The target is a bacterial plasmid stabilization protein.

Target sequence: MILARTERFKKEFTRLPLSLKGRAEKQLALLLQNPAHPSLHVEKMRGYPDIWEGRIAEGYRFTFQITGTAYLLRRIGTHDILKRP

Starting nanobody, numbered sequentially along the chain: QVQLVESGGGLVQAGDSLRVSCAGSGFTFSPDSVGWFRQAPGKEREFVASILFESLKYYADSVRGRFTISRDNAESMMYLQMNSLKPEDTAVYYCAAAQGISLDIPYGGYYDYWGQGTQVTVSS

Here is the predicted structure of the unmutated complex.
């Protein structure tokens, strides 16, 4: 599996608090290593076929799609992103 | 079209330091992953160091504590600071880059772009 990032994801990542960028990178690498890891809290989003949610930290989430060989990272930020994942 | 060009190699003595650089060019160059590999004569190419994303760094055991990888995205540059050099560090050093992130770090097979290499020779 490979992580691919949308341009929107890259922009939102840059806007994260500096203190969370390192943790975000480790959580995204953990998605590649073990998508079932409990700290990720990976869940399929109700009402959005093929979109999944995961956890960076308290109050911070990311969304992604699973394509054949890639996790396509869509959004990252506060859990407000879940309104439009 | 993306090109990677290494520079800064040379002949040094054991115990010396050396910094090699990698310049990326082409259209808008913004790789998700960057890395350094090396190949000594008669050996397979081996992993040295990588950065995933902006700051998540990995090092081969043989260089951990002596080498430091860094990148400057604004200048499309990647660097490898090599301290406490040993004769066994003698190799051609290659920079590499990819769009996308993989944990298959010891292999170079997922990197899309490679430089031509720069020779580092460490004499005893």
């Amino acid at each position: 599996m490979i992580l691919a990032r949308t341009e929107r994801f890259k922009k939102e990542f840059t806007r994260l608090p500096l203190s969370l960028k390192g943790r975000a990178e480790k959580q995204l690498a953990l998605l590649l290593q073990n998508p079932a890891h409990p700290s990720l809290h990976v869940e399929k989003m109700r009402g959005y076929p093929d979109i999944w949610e995961g956890r960076i930290a308290e109050g911070y989430r990311f969304t992604f799609q699973i394509t054949g060989t890639a996790y396509l990272l869509r959004r990252i930020g506060t859990h407000d992103i879940l309104k439009r994942p | 079209q993306v090109q990677l060009v290494e520079s800064g190699g040379g002949l040094v003595q054991a115990g010396d330091s050396l910094r090699v650089s990698c310049a990326g060019s082409g259209f808008t160059f913004s790789p998700d992953s960057v890395g350094w590999f090396r190949q000594a004569p008669g050996k397979e190419r081996e992993f040295v160091a990588s950065i995933l994303f902006e700051s998540l760094k990995y090092y081969a055991d043989s260089v951990r504590g002596r080498f430091t990888i860094s990148r400057d995205n604004a200048e499309s540059m990647m660097y490898l600071q090599m301290n406490s050099l040993k004769p066994e560090d003698t190799a051609v050093y290659y920079c590499a880059a990819a769009q996308g992130i993989s944990l298959d770090i010891p292999y170079g097979g997922y990197y899309d772009y490679w430089g031509q290499g720069t020779q580092v020779t460490v004499s005893s």

All structures and outcomes described here come from computation, and none has been measured in an experiment.

The first mutant combines L56N in the binder's CDR2 with I101L in CDR3. Leu56 lies against target Glu25 and Lys26, with a backbone hydrogen bond to Glu25, while Ile101 pairs its backbone with target Leu3 and touches Leu3 and Leu32. Predicted affinity falls sharply, so the starting design remains the running best. The mutant has no reliably modelled position on the target. Asparagine may be too polar for the packing at 56, or leucine may have the wrong shape for 101.

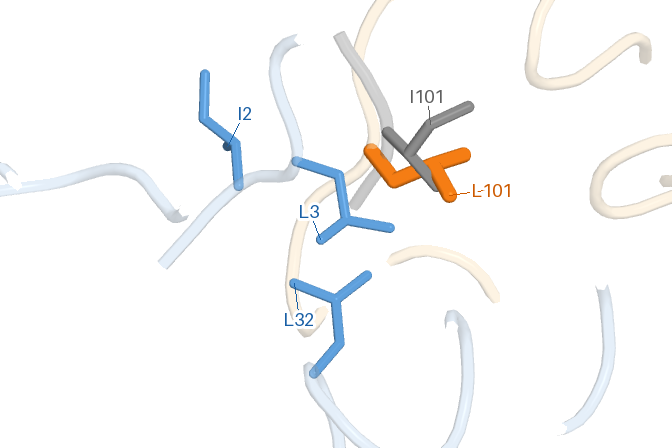
I101L beside target Ile2, Leu3 and Leu32, with the old side chain in gray, the new one in orange and target residues in blue. In every panel, a dashed line is a polar contact in that particular model; the text follows the consensus of the predictions, so the two can differ.

F53M and L103P change two hydrophobic contacts: binder Phe53 sits among target Leu3, Arg5, Glu25 and Leu28, and binder Leu103 rests on target Leu32 and Gln33. This mutant is predicted to bind worse and is dropped. Its placement is uncertain, but methionine lacks the ring's broad face, and proline could distort CDR3.

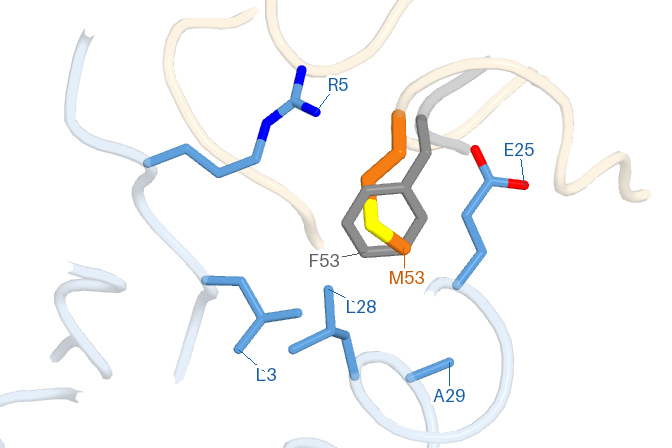
F53M among target Leu3, Arg5, Glu25, Leu28 and Ala29.

Next come D32I, F53D and S55D. Besides replacing the Phe53 ring, they remove Asp32 of CDR1, which forms salt bridges with target Arg5 and Lys10, and Ser55, which hydrogen-bonds to target Glu25. A large fall in predicted affinity rules the set out. No dependable complex emerges, plausibly because the salt bridges are gone and two new carboxylates would face the acidic Glu25.

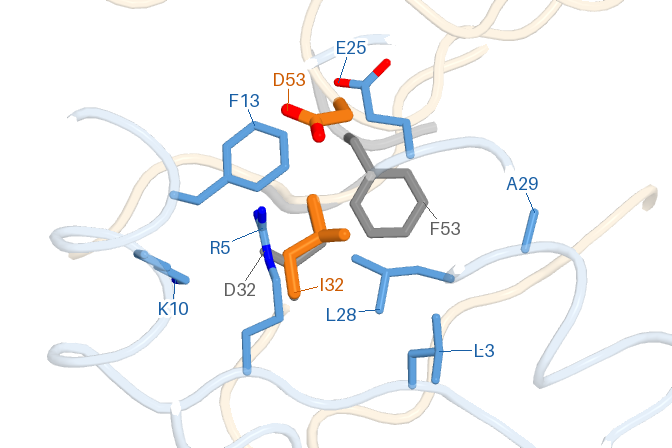
F53D and D32I laid onto the earlier pose, with target Leu3, Arg5, Lys10 and Glu25 among the residues drawn.

In S30D, I101V and Y107E, only Ile101 starts with steady target contacts, at Leu3 and Leu32. Predicted affinity rises, and all three mutations enter the running best. Val101 keeps the backbone pairing with target Leu3 despite packing less, Asp30 grazes target Lys10, and Glu107 makes no lasting contact. An acid near that lysine may help, though the separate contributions are unknown.

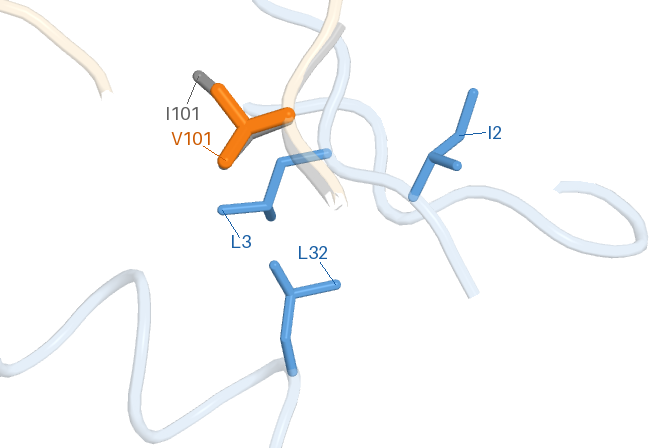
I101V next to target Ile2, Leu3 and Leu32.

D32E lengthens the binder acid that now pairs with target Arg5 alone, and F53H swaps the ring lying on target Leu3, Arg5, Glu25 and Leu28. The pair is predicted to bind much worse and is not kept. With no trustworthy structure, the reasons are conjecture: glutamate may overshoot the salt bridge, and histidine may be too polar for the leucines.

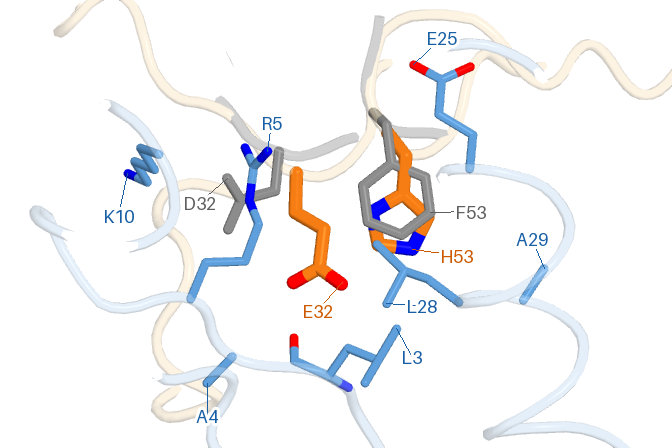
F53H and D32E superimposed on the earlier pose, near target Leu3, Arg5, Lys10, Glu25 and Leu28.

F29S replaces a CDR1 residue with no steady target contact, while G100V adds a side chain where CDR3 only brushes target Leu3. The mutant is predicted to bind better and becomes the running best. Val100 packs against target Ile2, Ser29 lightly touches target Glu7 and Lys10, and binder Glu54 gains contact with target Phe13. The added hydrophobic packing is a plausible reason, although F29S may contribute too.

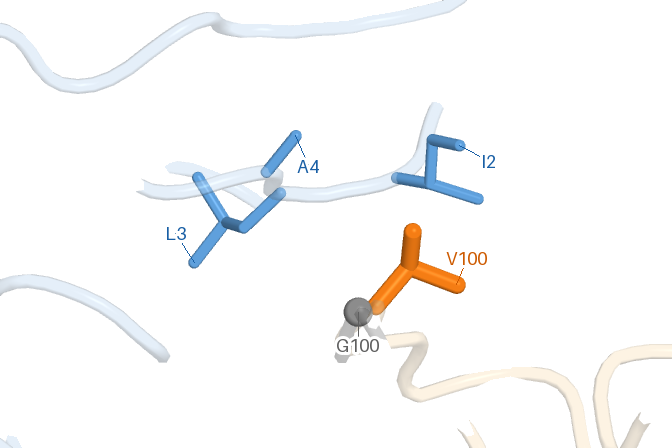
G100V alongside target Ile2, Leu3 and Ala4.

D32E is now paired with V101R. In the running best, Asp32 bridges to both Arg5 and Lys10 of the target, and Val101 bonds to the backbone of target Leu3. Predicted affinity falls steeply, and both mutations are discarded. The binding mode is unresolved. A long, charged arginine probably suits the leucines near 101 poorly, and the longer acid at 32 is again a suspect.

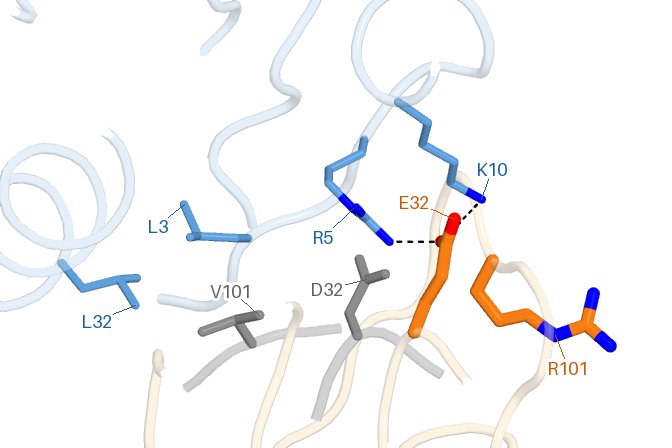
D32E and V101R with target Leu3, Arg5, Lys10 and Leu32.

F53W enlarges the ring that meets target Leu3, Arg5, Glu25 and Leu28, and L103N puts an amide where leucine meets target Leu32 and Gln33. Predicted affinity is about unchanged, so the running best stands. Trp53 keeps the ring's contacts and reaches target Ala29. Asn103 pairs its backbone with target Met1, and both it and Val101 touch target Leu32. However, binder Asp32 loses target Lys10 and binder Tyr110 loses target Ile2, so gains and losses may cancel.

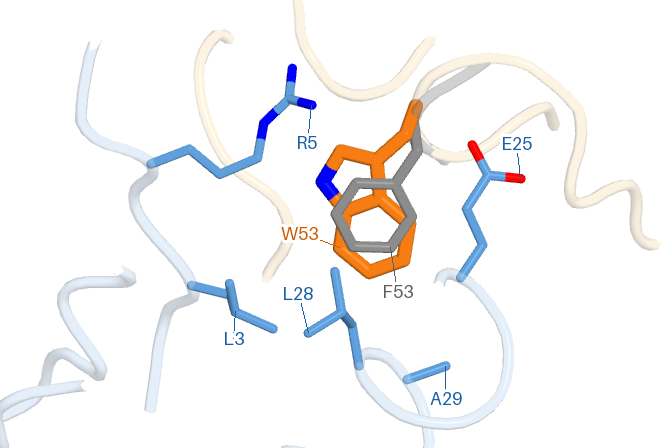
F53W among target Leu3, Arg5, Glu25, Leu28 and Ala29.

S33T alters a binder serine with no steady target contact, and Y110F removes the hydroxyl from a CDR3 tyrosine lying against target Ile2. The mutant is predicted to bind about as well as the running best and is not adopted. Neither new residue holds a contact, which suggests that the ring's packing on Ile2 matters little.

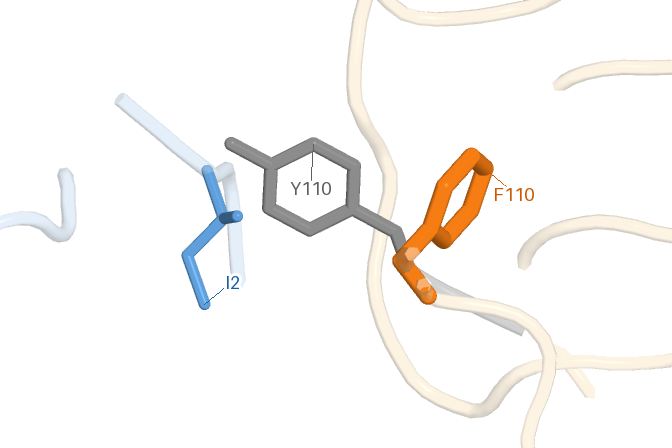
Y110F near target Ile2.

Y110F returns with I105F, so the tyrosine on target Ile2 changes along with a CDR3 isoleucine that has no regular partner on the target. Predicted affinity rises, and both mutations are carried forward. Neither phenylalanine touches the target consistently, and binder Asp32 loses its bridge to target Lys10, so the contacts do not explain the gain. Comparison with the previous mutant points toward Phe105, although that mutant also carries S33T.

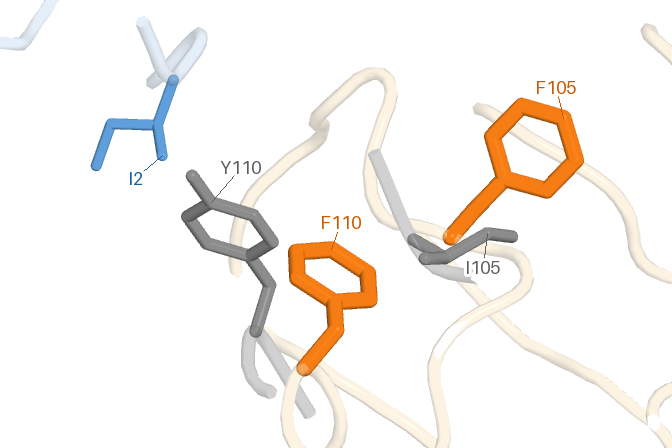
Y110F and I105F, shown with target Ile2.

L56Y and V101M put larger side chains at two binder positions: Leu56, on target Glu25 and Lys26, and Val101, which bonds to target Leu3 and here also touches Leu32. This combination is predicted to bind far worse and is set aside. It cannot be placed with confidence. Tyrosine may crowd the target helix, or flexible methionine may support the backbone pairing less well than β-branched valine.

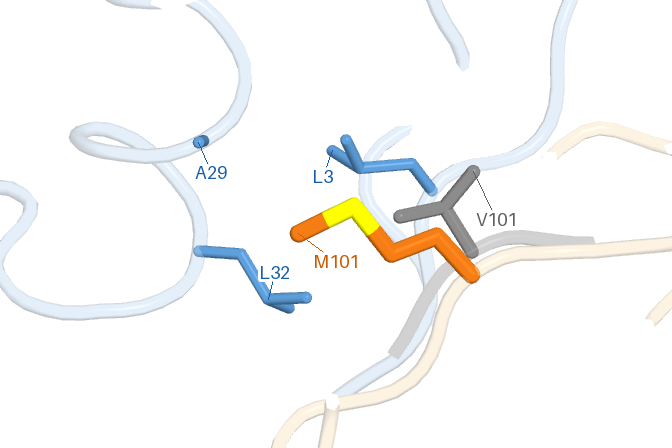
V101M beside target Leu3, Ala29 and Leu32.

With D32Y and S55R, the binder exchanges the aspartate paired with target Arg5 and the serine hydrogen-bonded to target Glu25. The fall in predicted affinity is large, leaving the running best as it is. No clear binding geometry is found. Tyrosine cannot form the salt bridge, and arginine, though opposite in charge to Glu25, may not fit where serine does.

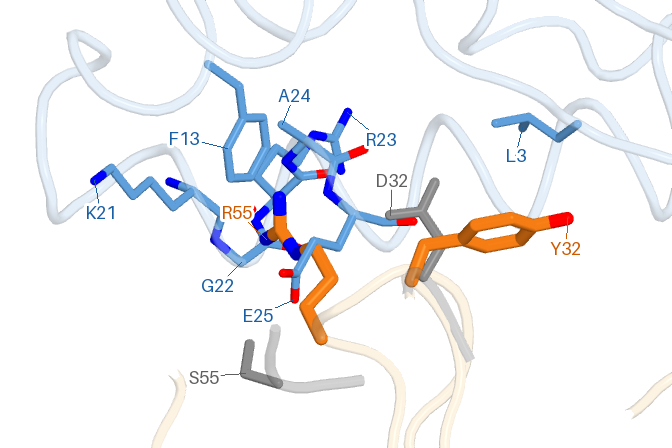
S55R and D32Y laid onto the earlier pose, with target Leu3, Phe13 and Lys21 through Glu25.

L56M changes the leucine on target Glu25 and Lys26, while V100G removes the side chain on target Ile2. Predicted affinity falls a long way, and neither is retained. Met56 keeps the old contacts and adds target Ala29, but Gly100 only skims target Leu3. Binder Asp32, Val101 and Phe110 regain target Lys10, Leu3 and Ile2, respectively, so added contacts need not mean a better prediction. Together with the earlier G100V mutant, this suggests that Val100 matters, though neither isolates it.

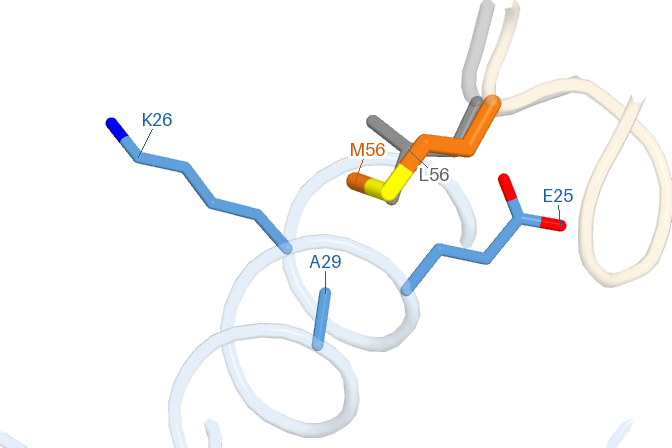
L56M against target Glu25, Lys26 and Ala29.

Q99L and G108P both change CDR3 residues that lack steady contact with the target. This mutant is predicted to bind better and takes over as the running best. Leu99 and Pro108 make no lasting contacts either. Elsewhere, binder Ser29 gains a hydrogen bond to target Glu7, Asp30 a backbone hydrogen bond to target Lys10, and Val100 packing on target Ala4. The effect is probably indirect, perhaps through a stiffer or better supported loop.

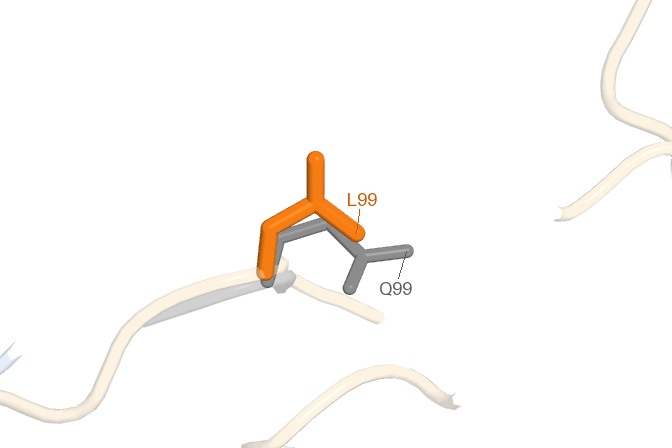
Q99L, with no target residue close enough to be drawn.

E54R reverses the charge of a binder glutamate that rests on target Phe13 and makes a backbone hydrogen bond to target Glu25, close to that residue's like charge. It comes with S102L, at a serine in glancing contact with target Met1, Ile2 and Leu32. Predicted affinity falls heavily, and the pair is rejected. The modelled complex is too uncertain to read, but added bulk at either site may outweigh any relief of charge repulsion.

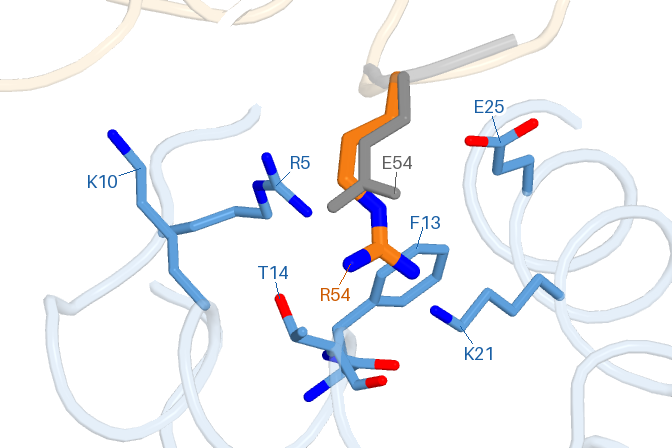
E54R superimposed on the earlier pose, with target Arg5, Lys10, Phe13, Thr14, Lys21 and Glu25.

E54N and V101S replace the same glutamate, by target Phe13 and Glu25, and the valine paired with target Leu3. The mutant is predicted to bind much worse and is not kept. Asn54 hydrogen-bonds to Glu25 but leaves Phe13, Ser101 keeps the backbone pairing, and binder Ser102 engages target Met1 and Ile2. Meanwhile, binder Ser29, Asp30 and Leu56 lose hydrogen bonds to target Glu7, Lys10 and Glu25, respectively. Less packing at 54 or lost branching at 101 may let the binder shift.

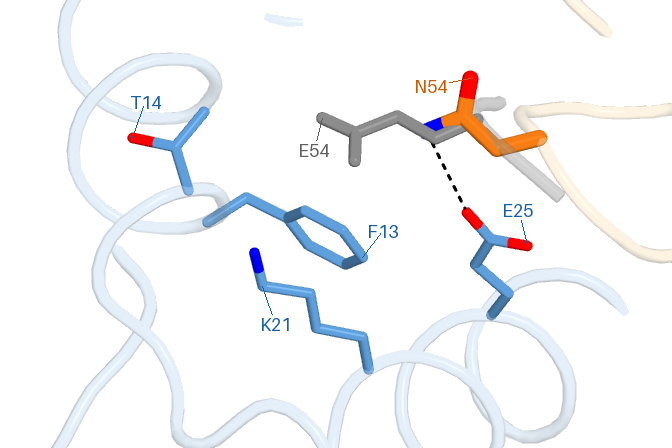
E54N near target Phe13, Thr14, Lys21 and Glu25.

The best design overall carries F29S, S30D, Q99L, G100V, I101V, I105F, Y107E, G108P and Y110F. It is predicted to bind far better than the starting nanobody, and its interface is modelled with confidence.

Final sequence: QVQLVESGGGLVQAGDSLRVSCAGSGFTSDPDSVGWFRQAPGKEREFVASILFESLKYYADSVRGRFTISRDNAESMMYLQMNSLKPEDTAVYYCAAALVVSLDFPEPGFYDYWGQGTQVTVSS

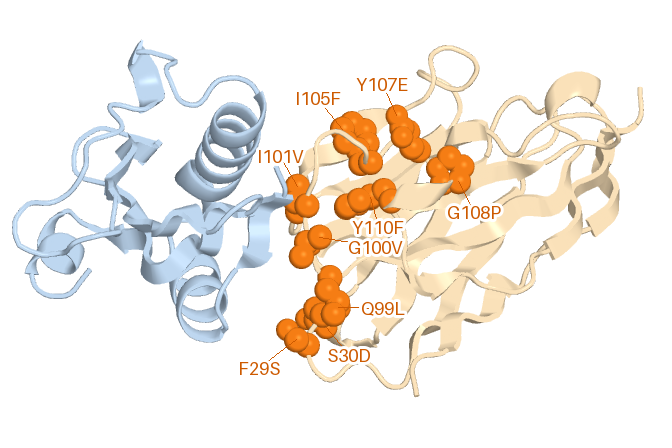
The whole final complex, with the target in pale blue, the binder in pale orange and side chains that differ from the start as orange spheres.

Against this target, the predictions favor a CDR3 that runs along the N-terminal strand, with valine at 100 covering target Ile2 and Ala4 and a β-branched residue at 101 pairing with the backbone of target Leu3. Binder Leu103 covers target Leu32 and Gln33, though asparagine is tolerated there alongside F53W. In CDR2 they favor a large hydrophobic aromatic at 53, between target Leu3, Arg5, Glu25 and Leu28, followed by Glu54 on target Phe13 and a small Ser55 and aliphatic Leu56 holding target Glu25. In CDR1 they favor aspartate at 32 for target Arg5, with small polar or acidic residues at 29 and 30 facing target Glu7 and Lys10. CDR3 positions without steady contacts, such as 99, 105 and 108, are also worth varying.

The predictions disfavor mutants that replace Asp32, put a polar or nonaromatic residue at 53, place arginine at 54 or 55, exchange Leu56, return 100 to glycine, or give up β-branching at 101. Every mutant carries more than one mutation, so these preferences are inferred from combinations.